# Side-chain changes in a minibinder against a putative tRNA methyltransferase

A binder at this site had to cover hydrophobic helix surfaces while accommodating the charged side chains among them. The target was a putative tRNA (cytidine(34)-2'-O)-methyltransferase from a Planctomycetota bacterium, and the starting design was a 70-residue minibinder. All structures and binding outcomes described here were computed, and none was measured.

Target sequence: MHLVLVHPEIPNNTGCIGRLAVGLGLPLHLVQPIGFSLEDKYLKRAGLDYWSKVDLRLHENWSACLKSLGATTERLHFFTARGGTSLFDVGFSKDAILVFGGESQGLPAEILDAFPSQRVRIPIKNEIRSLNIADAVCLAAYTALVSAEMPLP

Starting binder sequence: SSEEELVERLRERVKARLKELGLEFEDSEELEKRYKWFARVFERAGGPDETMRRGAVLAIVLWVEKKQNQ

The two are predicted to dock like this:
Amino acid sequence: MHLVLVHPEIPNNTGCIGRLAVGLGLPLHLVQPIGFSLEDKYLKRAGLDYWSKVDLRLHENWSACLKSLGATTERLHFFTARGGTSLFDVGFSKDAILVFGGESQGLPAEILDAFPSQRVRIPIKNEIRSLNIADAVCLAAYTALVSAEMPLP
Amino acid sequence: SSEEELVERLRERVKARLKELGLEFEDSEELEKRYKWFARVFERAGGPDETMRRGAVLAIVLWVEKKQNQ
Repeated sequence: MHLVLVHPEIPNNTGCIGRLAVGLGLPLHLVQPIGFSLEDKYLKRAGLDYWSKVDLRLHENWSACLKSLGATTERLHFFTARGGTSLFDVGFSKDAILVFGGESQGLPAEILDAFPSQRVRIPIKNEIRSLNIADAVCLAAYTALVSAEMPLP
Repeated sequence: SSEEELVERLRERVKARLKELGLEFEDSEELEKRYKWFARVFERAGGPDETMRRGAVLAIVLWVEKKQNQ
């Protein structure tokens, strides 16, 4: 199972997600452009002493990420508020690729439109509070690992 | 242990949130397994922050809600 952030913008969120990826034992992919330097002190502070343990995979663009993963359409799951299958109705596999967008614009429409059947919606109303990307990654990764019958850590 | 402390804190938050939502719940082996799962994830991550706690609570609450509706 793989975590992918497309165009992340806030270093603190990516640092937190990196620590989460270490805790989950999952590779973290970043798709450029990104809104910060990998040497950013806020990224390193959010990652604490654990950022060096992240299985970090940096990609020049989305096409390079797809090629590197040997991704099939069925492995890809694009988290978006703009429609899609409910998170709880998706049958995730052990080789699932969980794809999240940047903080201000989410996933690019070009990516979503290329894979319309692979959109996943987190069924949480705005009244519960806005869900930041790190909360979304935590919820989605947990649900996907349980669905795929992945062992506890 | 730090795992036991993380489990207790997570259990308290989940129970409080379920009560707020008016959801019935019973302590169960399945529920405790989920607290332990997240506690171990948090330990491997170097401890939780508020974002990780919120995500874990939400994941468990939604799992409880879905199970009760089956």

Each candidate was made from, and compared with, the baseline, meaning the best design up to that point. All changes were in the binder.

## 1. W37E and G47N

Binder W37 lay against target L24, Y142, L145 and L152, and the G47 backbone hydrogen-bonded to target R19. Against the target, W37E with G47N made for a far worse predicted binder. N47 kept the backbone bond, but E37 reached only target Y142. Lost hydrophobic coverage probably contributed, although the changes were not separated.

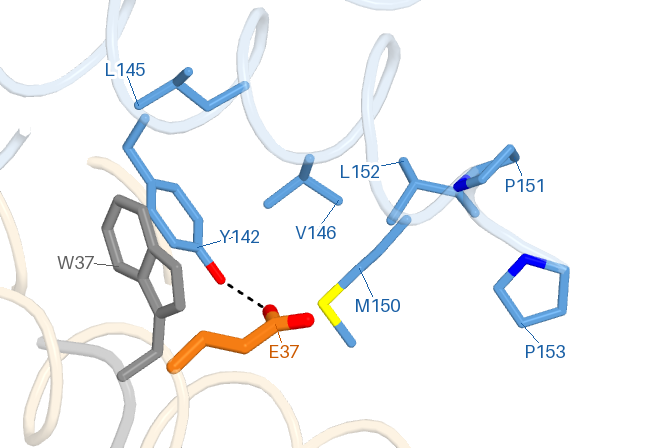
Binder change W37E, with the old side chain in gray, the new one in orange, and target residues including Y142, L145 and L152 in blue. Throughout, dashed lines are the polar contacts of just the one model drawn; the text follows the consensus of the predictions, so the two can differ.

## 2. R44F and G55E

Binder R44 touched target G23 and P153 and hydrogen-bonded to the G23 backbone, while G55 grazed target D135 and C138. Introduced together, R44F and G55E gave a severely compromised predicted affinity. No reliable pose emerged, but a glutamate at 55 could have crowded the interface and repelled target D135.

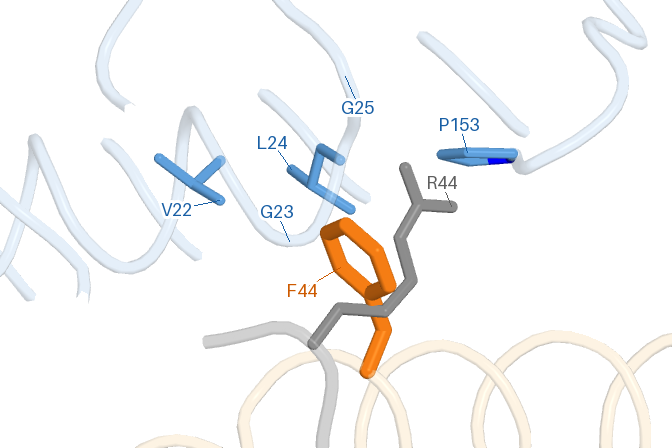
R44F beside target G23, L24 and P153.

## 3. R44Q and D49E

Binder R44 bonded to the backbone of target G23, and loop residue D49 formed a salt bridge with target R19. With R44Q and D49E in place, the modelled binder appeared to fall far short of the baseline. Both side chains still touched the target, but the hydrogen bond and salt bridge were gone. The salt bridge may have depended on side-chain length as well as charge.

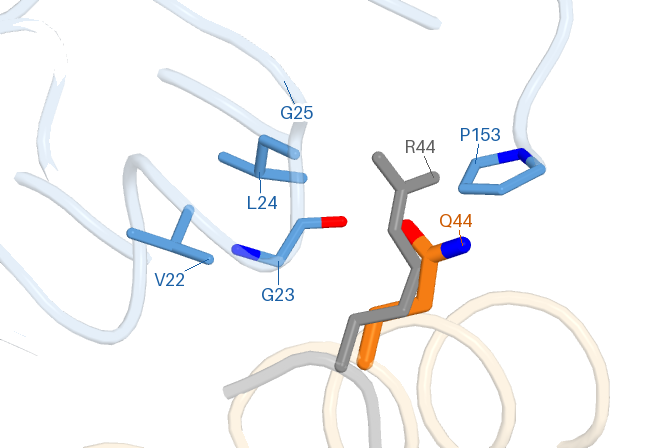
R44Q near target G23 and P153.

## 4. R40H and G47Q

Binder R40 only brushed target P153, whereas G47 bonded through its backbone to target R19. In the R40H/G47Q variant, the computed interaction was weakened. H40 remained peripheral and Q47 kept the bond, so the contacts did not explain the decline. The loop may have favored backbone angles most accessible to glycine.

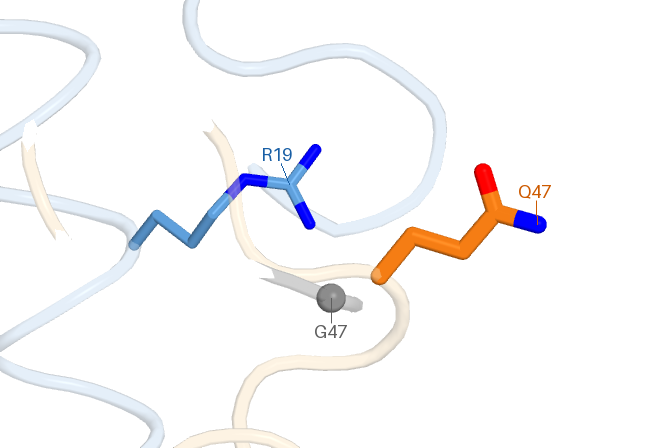
G47Q with target R19.

## 5. F38R and M52D

Binder F38 in helix 2 rested on target Y142, and M52 in helix 3 on target R19 and L20. With F38R and M52D applied, binding was predicted to be greatly reduced. The complex could not be placed with confidence. Both changes put charges at nonpolar packing positions, where shedding water would presumably be costly.

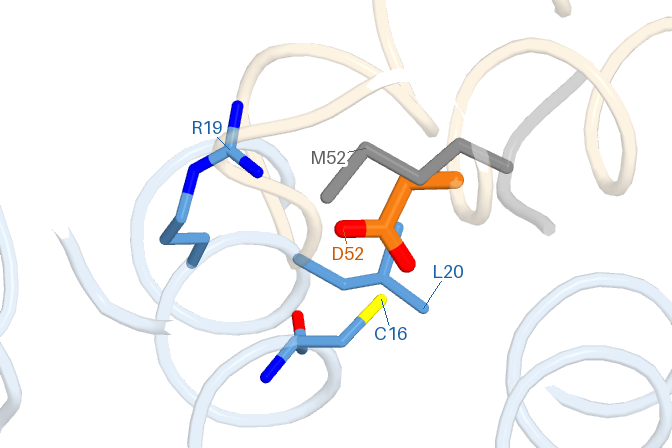
M52D, laid onto the baseline pose, with target C16, R19 and L20.

## 6. R40W and G55I

Binder R40 made marginal contact with target P153, as did G55 with target D135 and C138. R40W with G55I made for a much poorer binder in the model, with no dependable pose. The sparse contacts of G55 need not have meant spare room, since glycine often permits a close approach between helices that a branched side chain would obstruct.

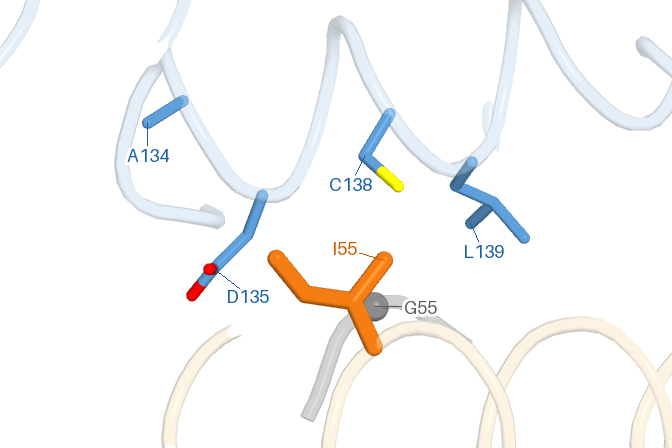
G55I with target A134, D135, C138 and L139.

## 7. A45Y and M52D

Binder A45 met target R19 through packing and a backbone hydrogen bond, and M52 lay on target R19 and L20. Introducing A45Y and M52D sharply lowered the expected affinity. The binding geometry was left uncertain. Either the bulky ring or the aspartate could have disturbed the fit around target R19.

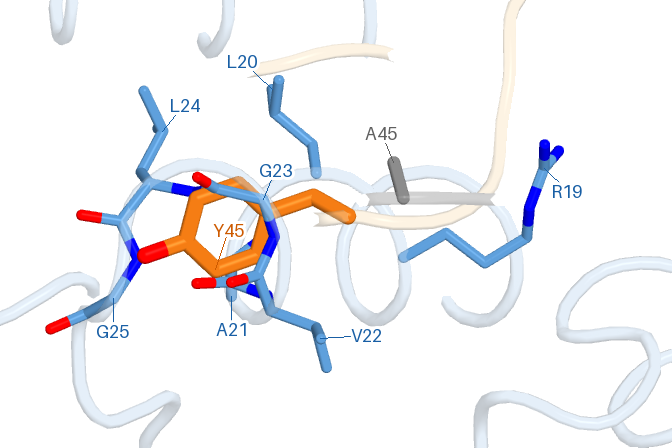
A45Y, superimposed on the baseline pose, with target R19, V22 and G23.

## 8. E43K and L62F

Binder E43 scarcely reached target Y50, while L62 sat against target F88 and L139. With E43K and L62F in place, the binder appeared to match the baseline in predicted binding, and the pair was not kept. F62 added target P123 to its contacts, and K43 had no stable partner. The site seemed to have room for an aromatic ring at 62.

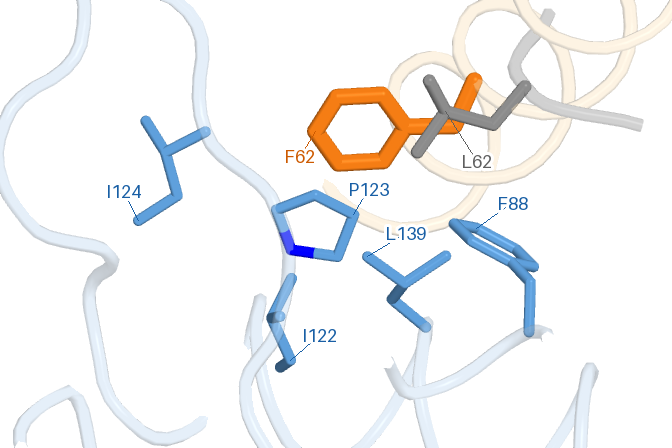
L62F among target F88, P123 and L139.

## 9. F38R and A45P

Binder F38 contacted target Y142, and A45, at the end of helix 2, engaged target R19. In the F38R/A45P variant, the modelled interaction was greatly weakened, and no trustworthy pose was found. Proline may have distorted the helix end, while arginine may have been ill suited to the packing at 38.

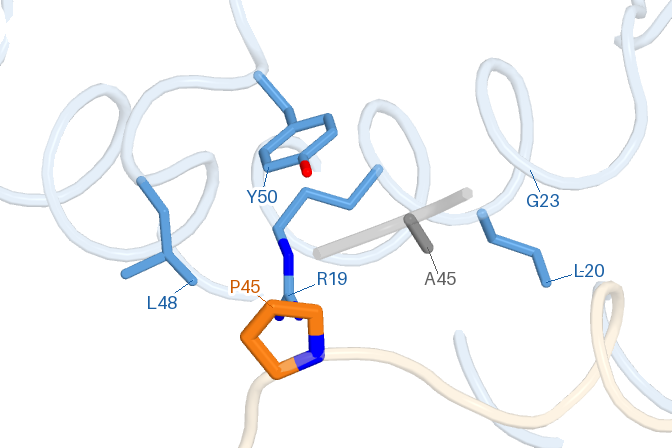
A45P, placed on the baseline pose, with target R19, G23 and Y50.

## 10. A45N and R54S

Binder A45 lay against target R19, and R54 formed a salt bridge with target D135. With A45N and R54S applied, computed binding was much reduced. Without a reliable structure, the cost of a polar side chain at 45 could not be distinguished from that of removing the arginine.

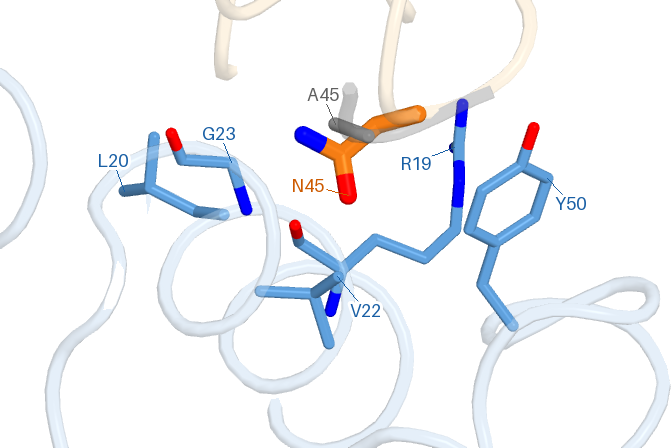
A45N, overlaid on the baseline pose, with target R19, V22 and Y50.

## 11. R44M and G47M

Binder R44 and G47 hydrogen-bonded to target G23 and R19, respectively. R44M with G47M made for a far weaker predicted binder, whose placement was unresolved. Methionine offered length without charge at 44 and may have restricted the loop at 47.

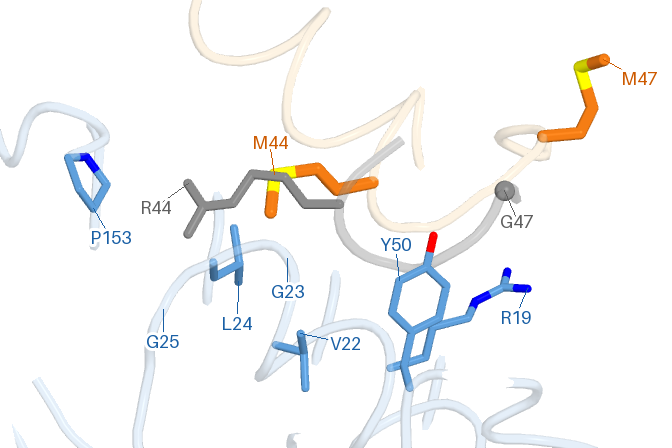
R44M and G47M with target R19, G23, Y50 and P153.

## 12. R44E and M52L

Binder R44 contacted target G23 and P153, and M52 spanned target R19 and L20. Introduced into the binder, R44E and M52L gave a heavily compromised modelled affinity. E44 retained only target G23, and L52 only target L20. Target G23 lay near a helix C-terminus, where exposed carbonyls would plausibly favor a cation over glutamate.

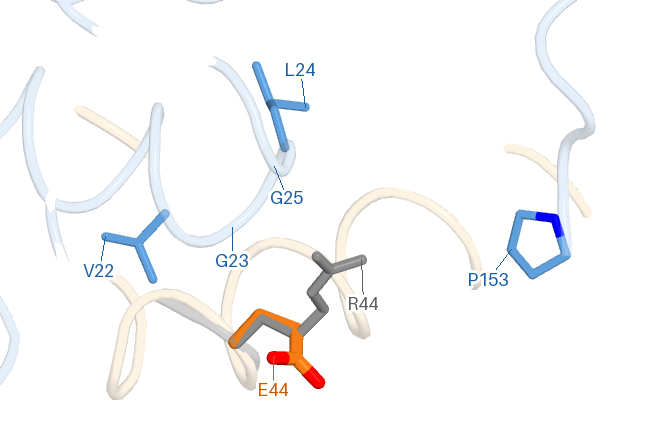
R44E beside target G23, G25 and P153.

## 13. L62F and K66R

In binder helix 3, L62 touched target F88 and L139, and K66 also touched F88. With L62F and K66R in place, the binder was predicted to outbind the baseline, and both changes were carried forward. F62 again reached target P123, while R66 stayed on target F88. The ring and the flat guanidinium group may have covered this patch more fully. Comparison with candidate 8 suggested a role for K66R, though E43K confounded it.

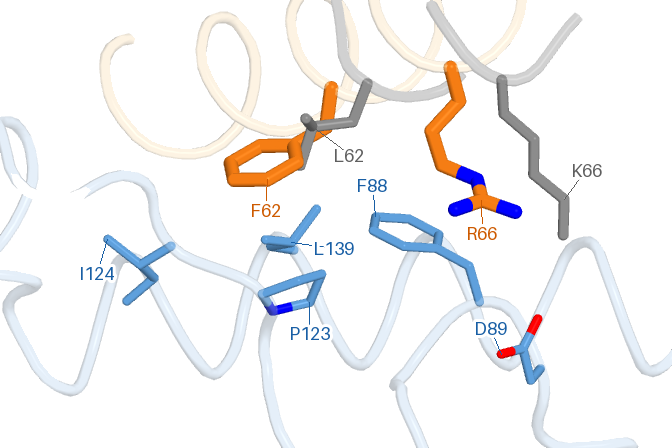
L62F and K66R with target F88, D89, P123 and L139.

## 14. T51S and A59F

Binder T51 lay against target C16 and A134, and A59 against target L139 and Y142. In the T51S/A59F variant, the computed interaction was strengthened, and this candidate became the baseline. S51 hydrogen-bonded to target D135, and F59 covered target Y142, T143 and V146. Target Y142 lost its contacts with binder R34 but bonded to the backbone of binder M52, and binder L58 gained target I128. The new polar bonds and the broader aromatic packing could each have helped.

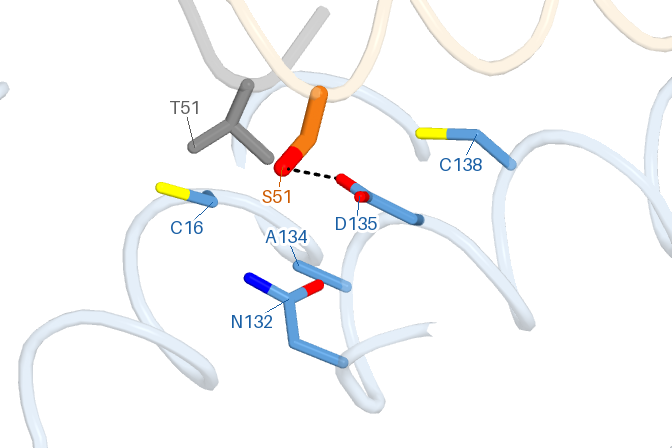
T51S near target C16, A134 and D135.

## 15. F38L and R54A

Binder F38 rested on target Y142, and R54 was paired with target D135. With F38L and R54A applied, predicted binding was enhanced, and both changes entered the baseline. L38 still met target Y142, whereas A54 gave up the salt bridge. Binder A56 and L58 gained target Y142 and L131, respectively, while binder V41 and E65 lost packing against target L152 and K125. The smaller side chains may have let helix 3 settle more favorably, with S51 still serving target D135.

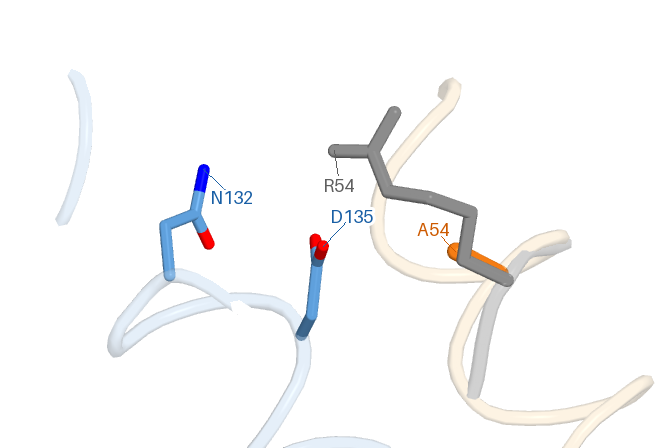
R54A with target N132 and D135.

## 16. R17M and V41I

Binder R17 in helix 1 grazed target E127, and V41 sat on target G23 and L24. R17M with V41I made for an essentially unchanged binder in the prediction, and the baseline stood. M17 had no persistent contact, while I41 additionally reached target Y142 and L152. The extra methyl group was apparently accommodated, without net benefit for the pair.

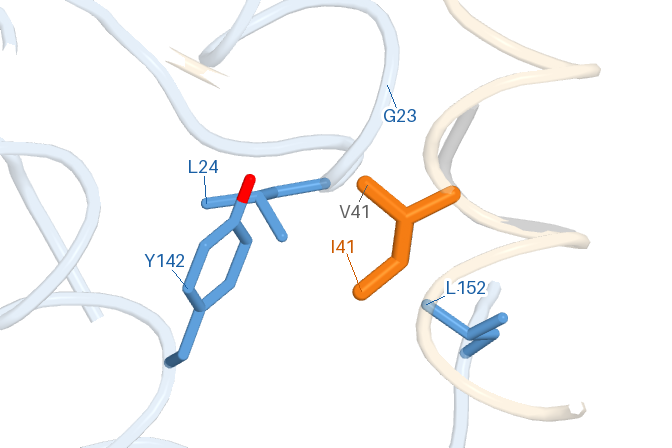
V41I among target G23, L24, Y142 and L152.

## 17. R44F and R66L

In this baseline, binder R44 lay against target G23 and P153. Binder R66 touched target F88, bonded to its backbone and formed a salt bridge with target D89. Introducing R44F and R66L gave a far lower expected affinity and no credible pose. Removing positive charge and hydrogen-bond donors at both sites was a plausible cause.

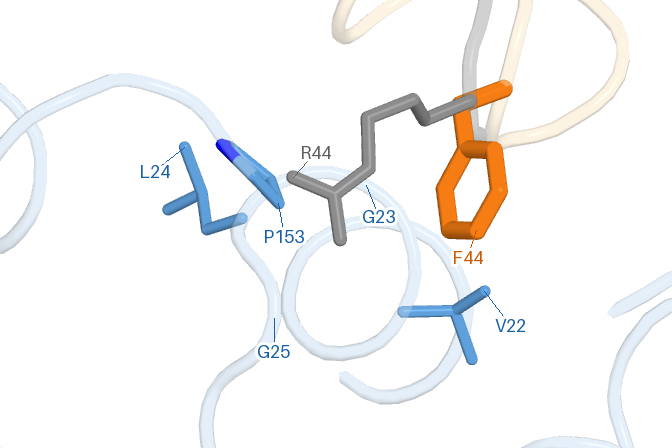
R44F with target V22, G23 and P153.

## 18. R44K and L58M

Binder R44 touched target G23 and P153, and L58 touched target I128, L131 and L139. With R44K and L58M in place, the modelled binder appeared roughly to equal the baseline, which was retained. K44 lost target P153, and M58 lost target I128. Lysine was the only replacement at 44 not accompanied by a large decline, suggesting that positive charge mattered there.

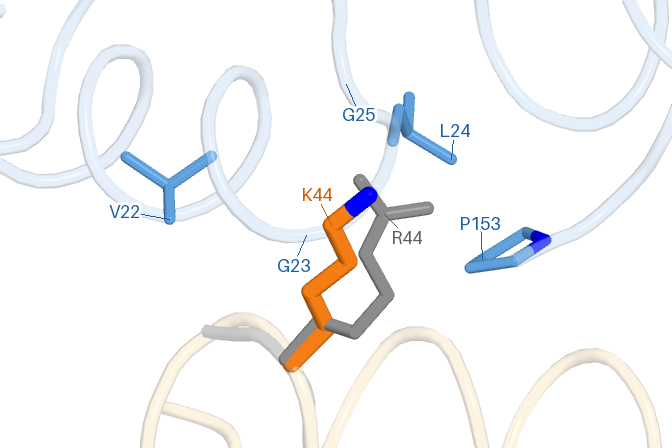
R44K beside target G23, L24 and P153.

## 19. A45V and R66K

Binder A45 engaged target R19, and R66 engaged target F88 and D89. In the A45V/R66K variant, the predicted interaction was approximately preserved, and neither change was adopted. V45 kept its backbone bond and added target V22 and Y50, but K66 hardly reached target F88. Binder D49 and M52 also lost their contacts with target R19, including the salt bridge. Gains and losses may have cancelled.

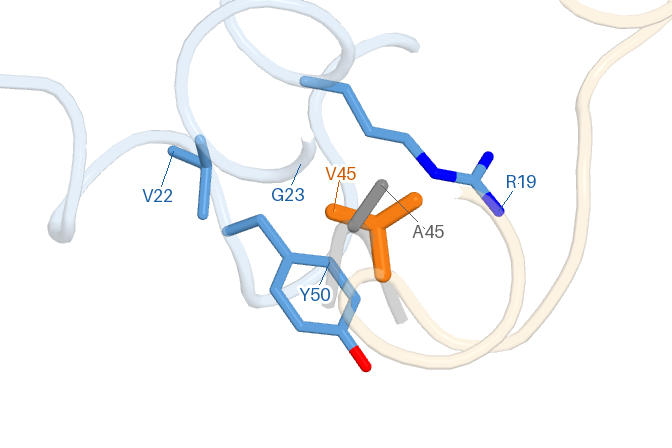
A45V with target R19, V22, G23 and Y50.

## Final design and preferences of the site

Candidate 15 was the best overall. It carried F38L, T51S, R54A, A59F, L62F and K66R, and was predicted to bind far better than the starting design, with a confidently modelled interface.

Final binder sequence: SSEEELVERLRERVKARLKELGLEFEDSEELEKRYKWLARVFERAGGPDESMRAGAVLFIVFWVERKQNQ

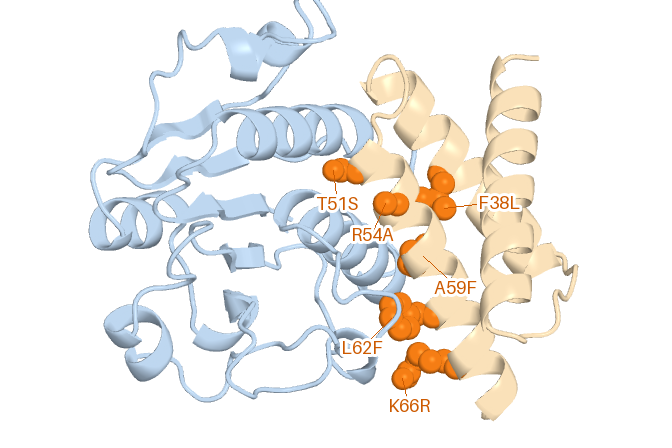
The final complex, with the target in pale blue, the binder in pale orange and the side chains that differ from the start as orange spheres.

Because changes came in pairs, preferences at single positions remained inferences. The predictions favored a hydrophobic binder face, with W37, L38, A56 and F59 around target Y142, valine or isoleucine at 41 against target G23 and L24, and L58 and F62 over target I128 and L139.

Around this face, they favored arginine or lysine at binder position 44, serine at 51 for target D135, and arginine at 66 for target F88 and D89. Target R19 was best served by binder A45, G47, D49 and M52, although valine was tolerated at 45. The salt bridge from binder position 54 was dispensable in the final context.

The predictions disfavored candidates that put charge at binder positions 37, 38 or 52, removed the positive charge at 44, replaced glycine at 47 or 55, or placed tyrosine, proline or asparagine at 45.